# A minibinder for a Bacillus DUF2513 domain-containing protein

The target is a DUF2513 domain-containing protein from Bacillus.

Target sequence: MKLNRDCMRDVLLTVEEEVGFKDRVSIQTLHTFSRLKEYKLVDIFYCVEKLTEAGFIKGITYKGGADVSELTFEGHEFIESIRDDDVWNKTKNELGKVGGATLPIIVELATSFLKTKLGLPV

Starting binder sequence: SEEEKYEAARAILRAFDKFKSEQLRLFRENAGRTGASEEYFEEFIYQLAQQKQELYEDLRRLINQ

Modelled complex:
Amino acid sequence: MKLNRDCMRDVLLTVEEEVGFKDRVSIQTLHTFSRLKEYKLVDIFYCVEKLTEAGFIKGITYKGGADVSELTFEGHEFIESIRDDDVWNKTKNELGKVGGATLPIIVELATSFLKTKLGLPV
Amino acid sequence: SEEEKYEAARAILRAFDKFKSEQLRLFRENAGRTGASEEYFEEFIYQLAQQKQELYEDLRRLINQ
């Protein structure tokens, strides 16, 4: 199953915005938020699994669903590099040239473009 | 409005999320005392997940009317 990168970003943003301290939210509940309501539930589920596996969110998967609780420290750092639409669009464009990428490559590219936008050393 | 329907559905689903978390916590506490098997715990999780999915599907239908 292919990772929907925009869905992945929208999951991270939604968890930051809507999942409180010591809160636990199912993918069905996540699906009701404005950023996520137009995706398929299966895409949200897959994104949650991959973001949990990568260590950006704390999540638990089980037969019939998944729950999320919070961004990890690494998740908080990563979200800053993809929050900006221009940085995100540049990241997606570069990923398209290589025909696909893992989350570590996405993180590296997004961070590089954010630093360039901010005038920081790459 | 559509936003109000989503807000109402979200509130119901969040309440179920909290209910589910509490039931799982209680089940795990009692499993040590009762000797409940891992298979029994997995079935309990599965039943809660199915109830959640049915509730979710019903709420999505109401929103899309």

Every structure and binding verdict here is computed, not measured.

## Helix 2 and the edges of the interface

Is the binder substitution Ile45Arg a gain, a loss or neutral for binding? It is a predicted loss. In the starting design, Ile45 on helix 2 rests against Tyr62 on a target strand, while the arginine variant cannot be placed reliably. Trading a compact hydrophobic group for a long, charged one may weaken that contact in this sequence context. The starting design remains the current lead.

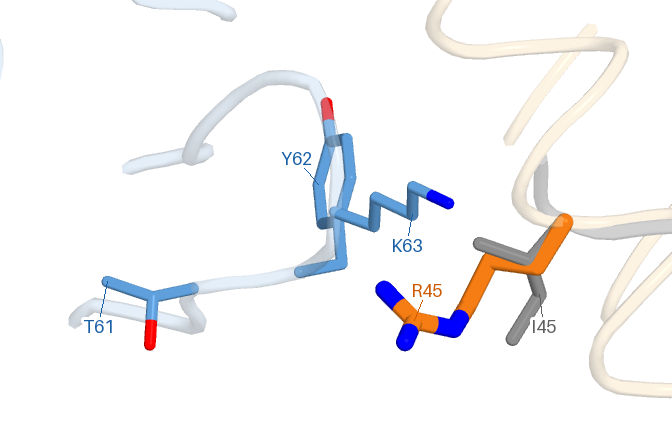
Ile45Arg is laid onto the earlier design's pose near target Thr61, Tyr62 and Lys63, with the old side chain gray, the new one orange and target residues blue. In every panel, a dashed line is a polar contact in that particular model; the text counts only contacts that most of the models share.

Does the Arg60Asn variant retain less affinity than the current lead? No, it is predicted to retain about the same. Arg60, near the end of helix 2, hydrogen-bonds to the backbone of target Lys37, whereas the shorter asparagine finds no lasting partner. That bond therefore seems to contribute little. The substitution is not kept.

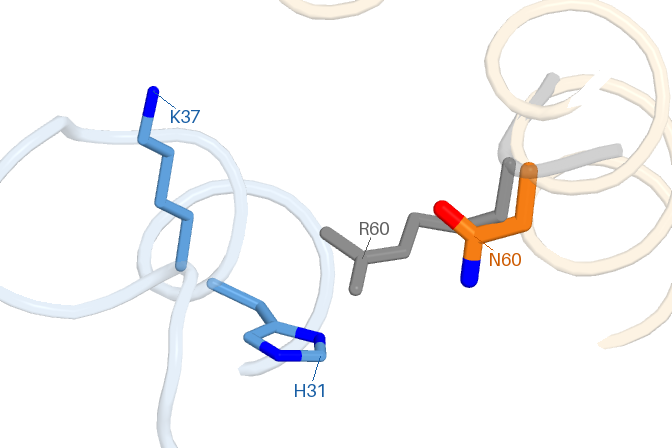
Arg60Asn is shown with target His31 and Lys37.

Is Tyr46Gln a good or a bad idea for binding? Neither, really: modelled binding holds steady. Tyr46 on helix 2 lies against Lys63 in a target loop. Glutamine preserves that contact and adds a hydrogen bond to the same residue's backbone, which may only make up for the loss of the broad ring. The current lead keeps its tyrosine.

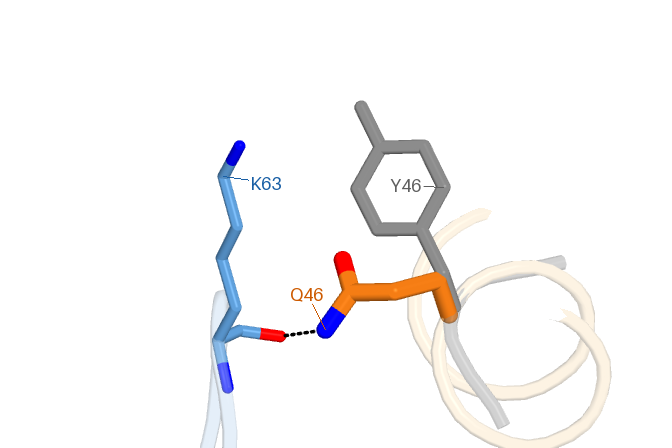
Tyr46Gln is shown beside target Lys63.

How does the variant with Arg10Met and Ile45Phe stack up against the current lead? It falls behind in predicted binding. Arg10 on helix 1 hydrogen-bonds to the side chain and backbone of target Thr32 and lies against both Thr32 and Phe33. Methionine cannot donate those bonds, and phenylalanine adds bulk where Ile45 meets target Tyr62. The variant has no dependable modelled arrangement, and either substitution could be responsible. Both are dropped.

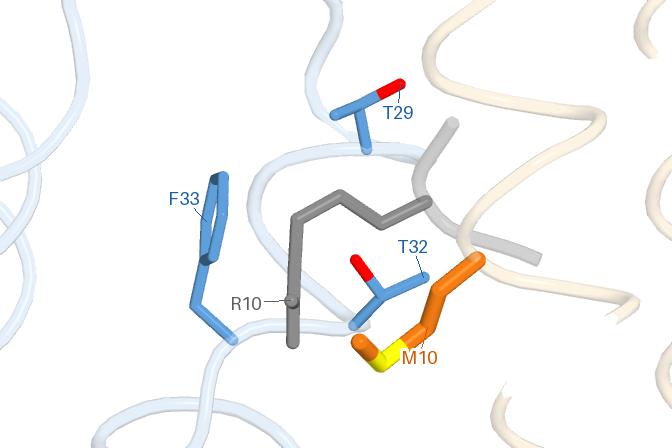
Arg10Met is shown with target Thr29, Thr32 and Phe33.

Do Tyr40Asp and Arg60Gln together improve binding? Yes, they give a predicted improvement. Position 40 on helix 2 makes no sustained contact with the target as either tyrosine or aspartate. Gln60 gives up the arginine's bond to the target Lys37 backbone and only grazes target His31. These contacts do not explain the gain, and neither substitution can be credited alone. Both pass into the current lead.

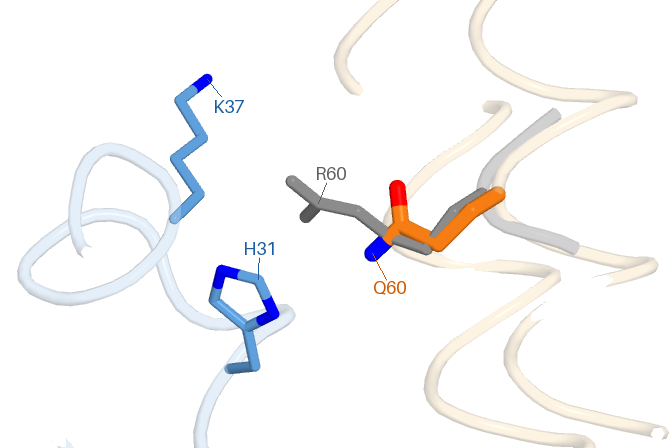
Arg60Gln is shown with target His31 and Lys37.

## Helix 1 and its polar contacts

Is binding better after Tyr6Ala and Lys20Arg? No, it is predicted to be far worse. On helix 1, Tyr6 leans on target Thr32 and Lys37, while Lys20 hydrogen-bonds to target Tyr62 and forms a salt bridge with target Asp67. Alanine removes the ring's packing surface, and arginine keeps the positive charge but changes its reach and shape. With no reliable placement for the variant, the cost cannot be divided between them. Neither is kept.

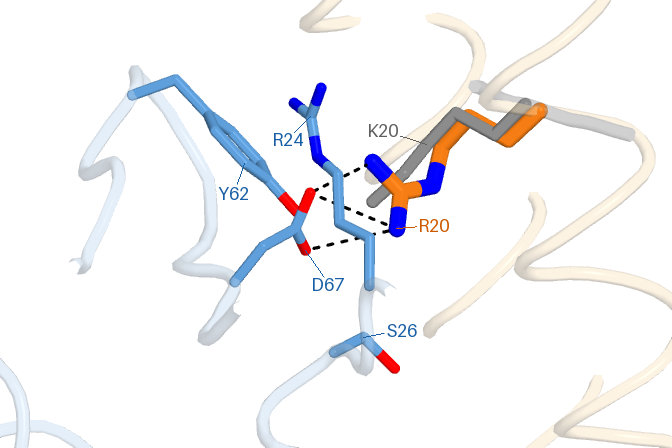
Lys20Arg is shown with target Arg24, Ser26, Tyr62 and Asp67.

Do Asp17His and Tyr46Asn amount to a gain, a loss or no change? They amount to a large loss in predicted binding. Binder Asp17 sits against target Val25 and Ser26, hydrogen-bonding to the Ser26 backbone and to the hydroxyls of Ser26 and Thr29. A small carboxylate suits this cluster of donors, even with the like charge of target Asp67 nearby.

The variant's position on the target is uncertain. Since binder position 46 tolerates glutamine against target Lys63, the bulky histidine is the likelier cause, although asparagine is not tested alone. The current lead stands.

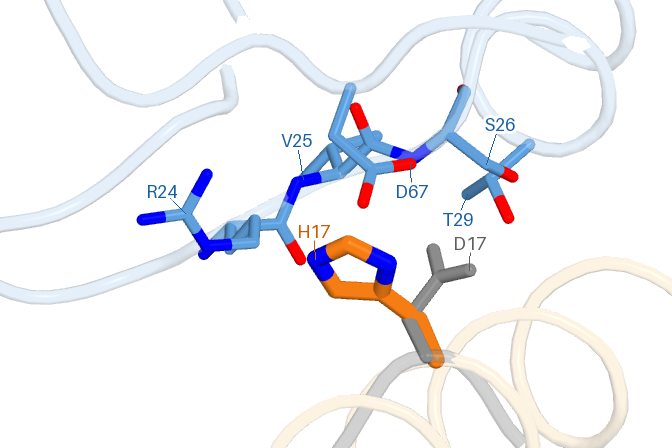
Asp17His is laid onto the earlier design's pose among target Val25, Ser26, Thr29 and Asp67.

Does the variant with Arg14His and Ile45Arg retain less affinity than the current lead? No, it is predicted to hold far more. Arg14 on helix 1 forms a salt bridge with target Asp23 and a hydrogen bond to the backbone of target Glu18. His14 replaces these with a hydrogen bond to Asp23. On helix 2, Arg45 lies against target Tyr62, as isoleucine does.

Ile45Arg alone is unfavorable in the starting design, so either histidine outweighs it or its effect depends on the surrounding sequence. Both substitutions are carried forward in the current lead.

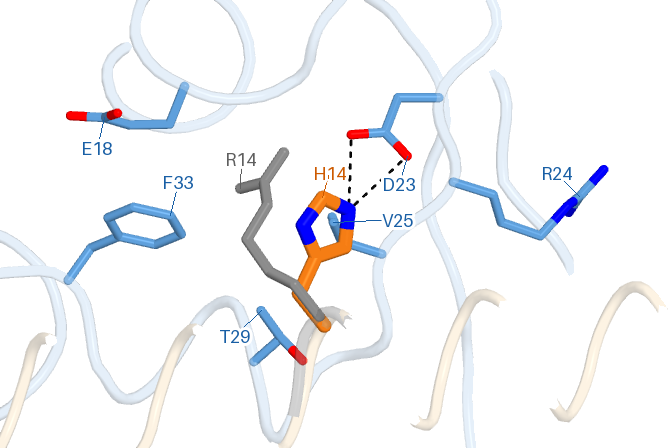
Arg14His is shown with target Glu18, Asp23, Thr29 and Phe33.

Is pairing His14Arg with Ile63Val a good or a bad idea? A bad one, as predicted binding drops sharply. Arg14 regains its salt bridge with target Asp23 and its bond to the target Glu18 backbone. Binder position 63 has no persistent target contact with either side chain.

This points to histidine as the better residue at 14, perhaps because it fits more compactly beside the target loop, though valine could have an indirect effect on helix 2. A restored salt bridge evidently does not guarantee a better prediction. The current lead keeps His14 and Ile63.

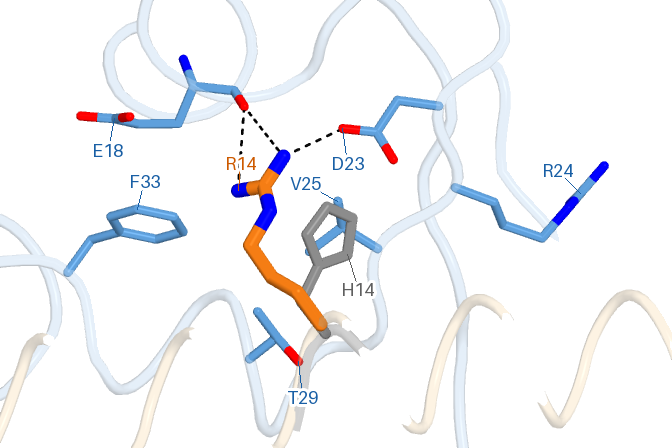
His14Arg is shown with target Glu18, Asp23, Thr29 and Phe33.

Where do Arg10His and Tyr56Gln leave the binder relative to the current lead? They leave it far behind in computed binding. Histidine probably lacks the reach that lets Arg10 bond to target Thr32 and cover target Phe33. On helix 2, Tyr56 nestles against target Gln28, His31 and Leu41 and hydrogen-bonds to His31, a broad contact that glutamine is unlikely to match. The variant yields no trustworthy complex, so these explanations are inferences. Both substitutions are discarded.

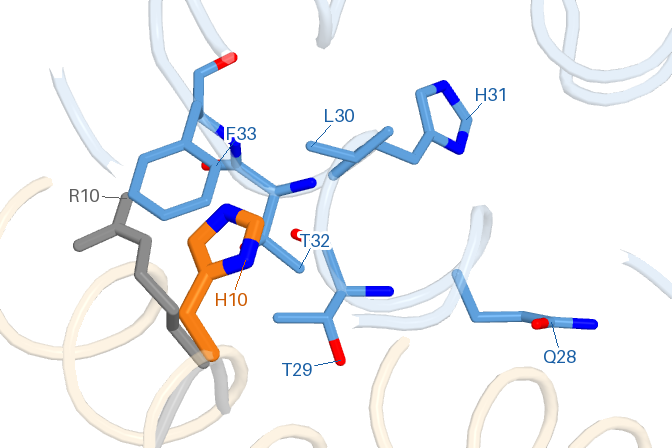
Arg10His is laid onto the earlier design's pose beside target residues Gln28 through Phe33.

Does combining Tyr6Leu with His14Lys represent an improvement? No, it is a large predicted regression. Leu6 still touches target Thr32 but loses the tyrosine's contact with target Lys37. Lys14 settles against target Phe33 and gives up the histidine's bond to target Asp23, despite carrying a complementary charge. Each position loses a partner, and either loss may matter. The current lead is unchanged.

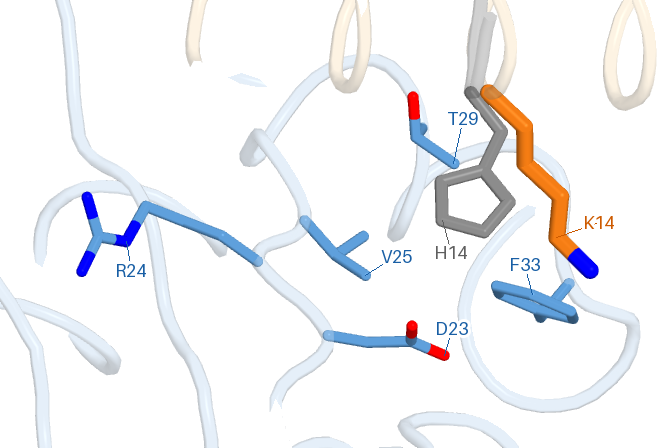
His14Lys is shown with target Asp23, Val25, Thr29 and Phe33.

## Both helices around target Ser26 to Thr32

Is binding better after Ala49Glu and Lys52Thr? No, it is expected to be much worse. Ala49 on helix 2 fits against target Tyr62 and Gly64, and glutamate keeps only the Tyr62 contact. Binder Lys52 hydrogen-bonds to target Ser26 and Thr29 while resting on Gln28, and the shorter threonine keeps only the packing.

Elsewhere, binder Tyr46 loses touch with target Gly64, and binder Leu13 picks up target Gln28. Crowding at the target's Gly64 loop and the missing hydrogen bonds are both plausible causes. Neither substitution is kept.

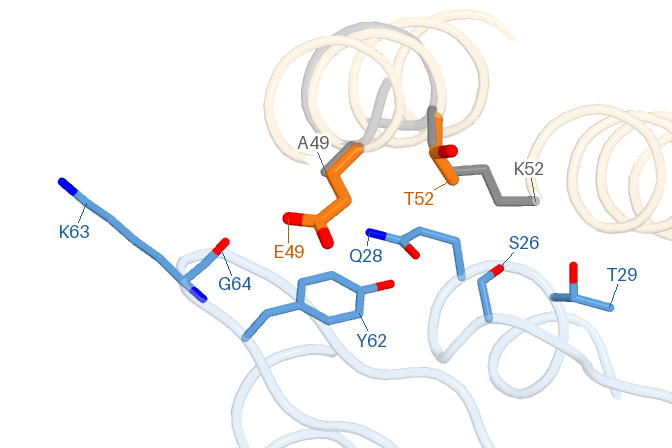
Ala49Glu and Lys52Thr are shown with target Ser26, Gln28, Thr29, Tyr62 and Gly64.

Is the variant with Leu13Tyr and Asp17Glu a gain, a loss or neutral? It is a heavy predicted loss. Leu13 on helix 1 rests on target Thr29, a turn away from Asp17 and its bonds to target Ser26 and Thr29. Both replacements are larger, and no convincing binding arrangement emerges. Tyrosine may crowd the target helix, while glutamate may carry the carboxylate past its partners. The current lead stays as it is.

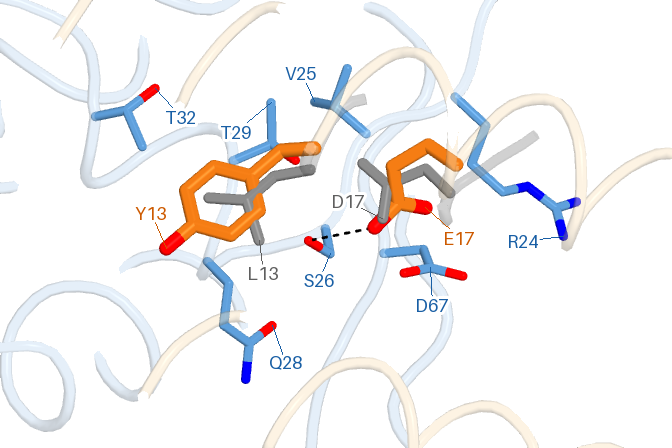
Asp17Glu and Leu13Tyr are shown with target Val25, Ser26, Gln28 and Thr29.

Does the Tyr6Arg variant retain less affinity than the current lead? Yes, it is predicted to retain less. Like tyrosine, Arg6 lies against target Thr32 and Lys37, and it adds a hydrogen bond to the Thr32 backbone. Binder Leu13 also gains contact with target Gln28. However, arginine brings a positive charge close to target Lys37, and that repulsion or the missing ring may outweigh the additions. Tyr6 stays.

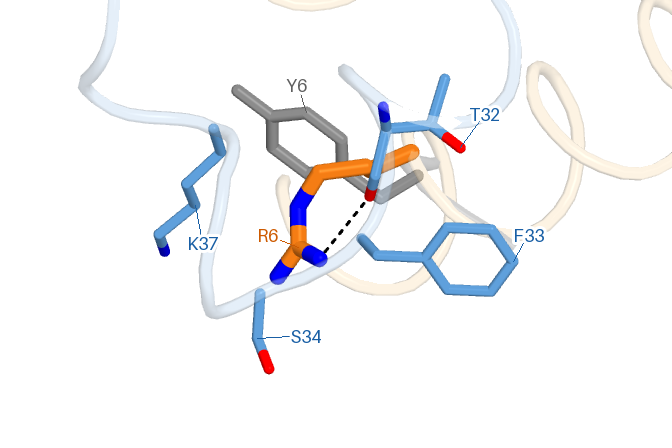
Tyr6Arg is shown with target Thr32, Phe33, Ser34 and Lys37.

Are Leu13Phe and Ala49Ile together a good or a bad idea? A bad one, since modelled binding falls steeply. Leu13 meets target Thr29, and Ala49 meets target Tyr62 and Gly64. With both enlarged, the binder cannot be seated with any certainty. The earlier enlargements at these positions also accompany large losses, which suggests limited room, although neither position is ever changed alone. Both substitutions are set aside.

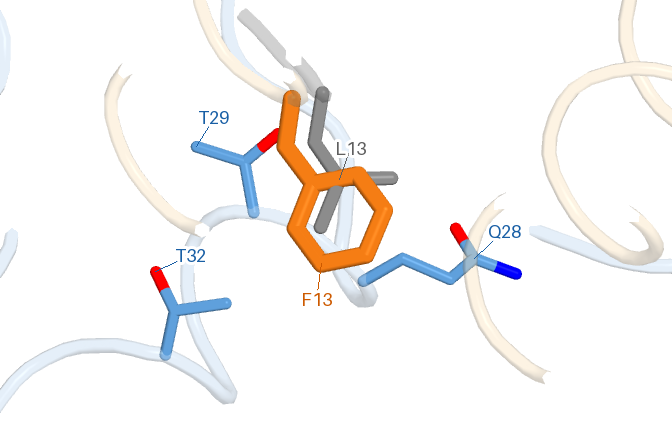
Leu13Phe is shown with target Gln28, Thr29 and Thr32.

How does the Lys52Gln variant stack up against the current lead? It comes out ahead in predicted binding. Gln52 keeps the hydrogen bond to target Ser26 and the packing against target Gln28, but loses the bond to target Thr29. Binder Leu13 gains contact with Gln28, though it does so in some losing variants too.

Glutamine may suit this site because it reaches target Ser26, as threonine does not, without the cost of partly burying lysine's charge. This variant becomes the current lead.

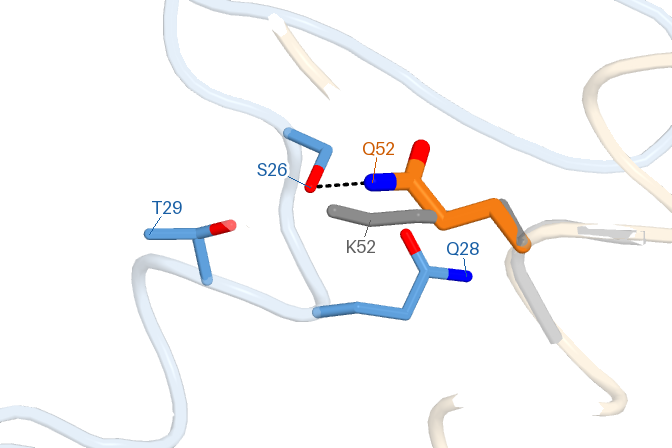
Lys52Gln is shown with target Ser26, Gln28 and Thr29.

## The whole interface

The best design of the series carries Arg14His, Tyr40Asp, Ile45Arg, Lys52Gln and Arg60Gln. Its predicted binding is far better than that of the starting design, and its interface is modelled with confidence.

Final binder sequence: SEEEKYEAARAILHAFDKFKSEQLRLFRENAGRTGASEEDFEEFRYQLAQQQQELYEDLQRLINQ

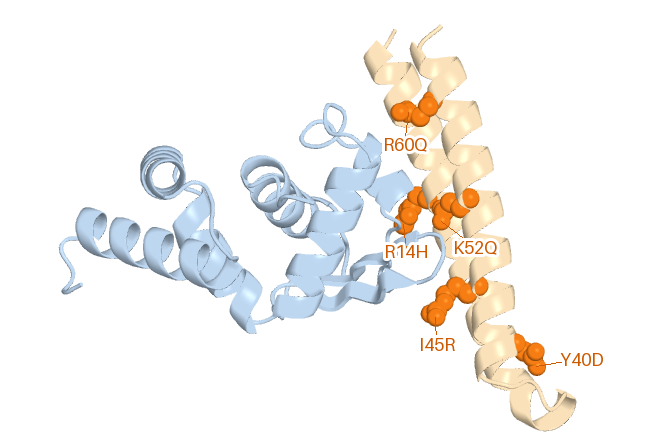
The final complex is shown with the target pale blue, the binder pale orange and the side chains that differ from the start as orange spheres.

## What this target wants from a binder

On binder helix 1, the predictions favor a short carboxylate, Asp17, for target Ser26 and Thr29, and a medium-sized hydrophobic residue, Leu13, against target Gln28 and Thr29. Facing target Asp23, designs with His14 fare better than those with arginine or lysine. Tyr6 supplies a ring and Arg10 a long hydrogen-bond donor around target Thr32, while Lys20 engages target Tyr62 and Asp67.

On helix 2, they favor a small Ala49 against target Tyr62 and Gly64, and a neutral Gln52 long enough to reach target Ser26. Aromatic Tyr56 covers target Gln28, His31 and Leu41. Binder Gln53 bonds to target Gln28 but is never varied. Positions 46 and 60 tolerate some neutral polar replacements, while Asp40, Arg45 and Gln60 appear in gains only alongside another substitution.

The predictions disfavor extra bulk at binder positions 13, 17 and 49, a positive charge next to target Lys37, and shorter side chains that give up the contacts of positions 6, 10, 52 or 56. Much of this evidence comes from paired substitutions, so the clearest preferences in the final design are those tested singly: tyrosine over arginine at 6, and glutamine over lysine at 52.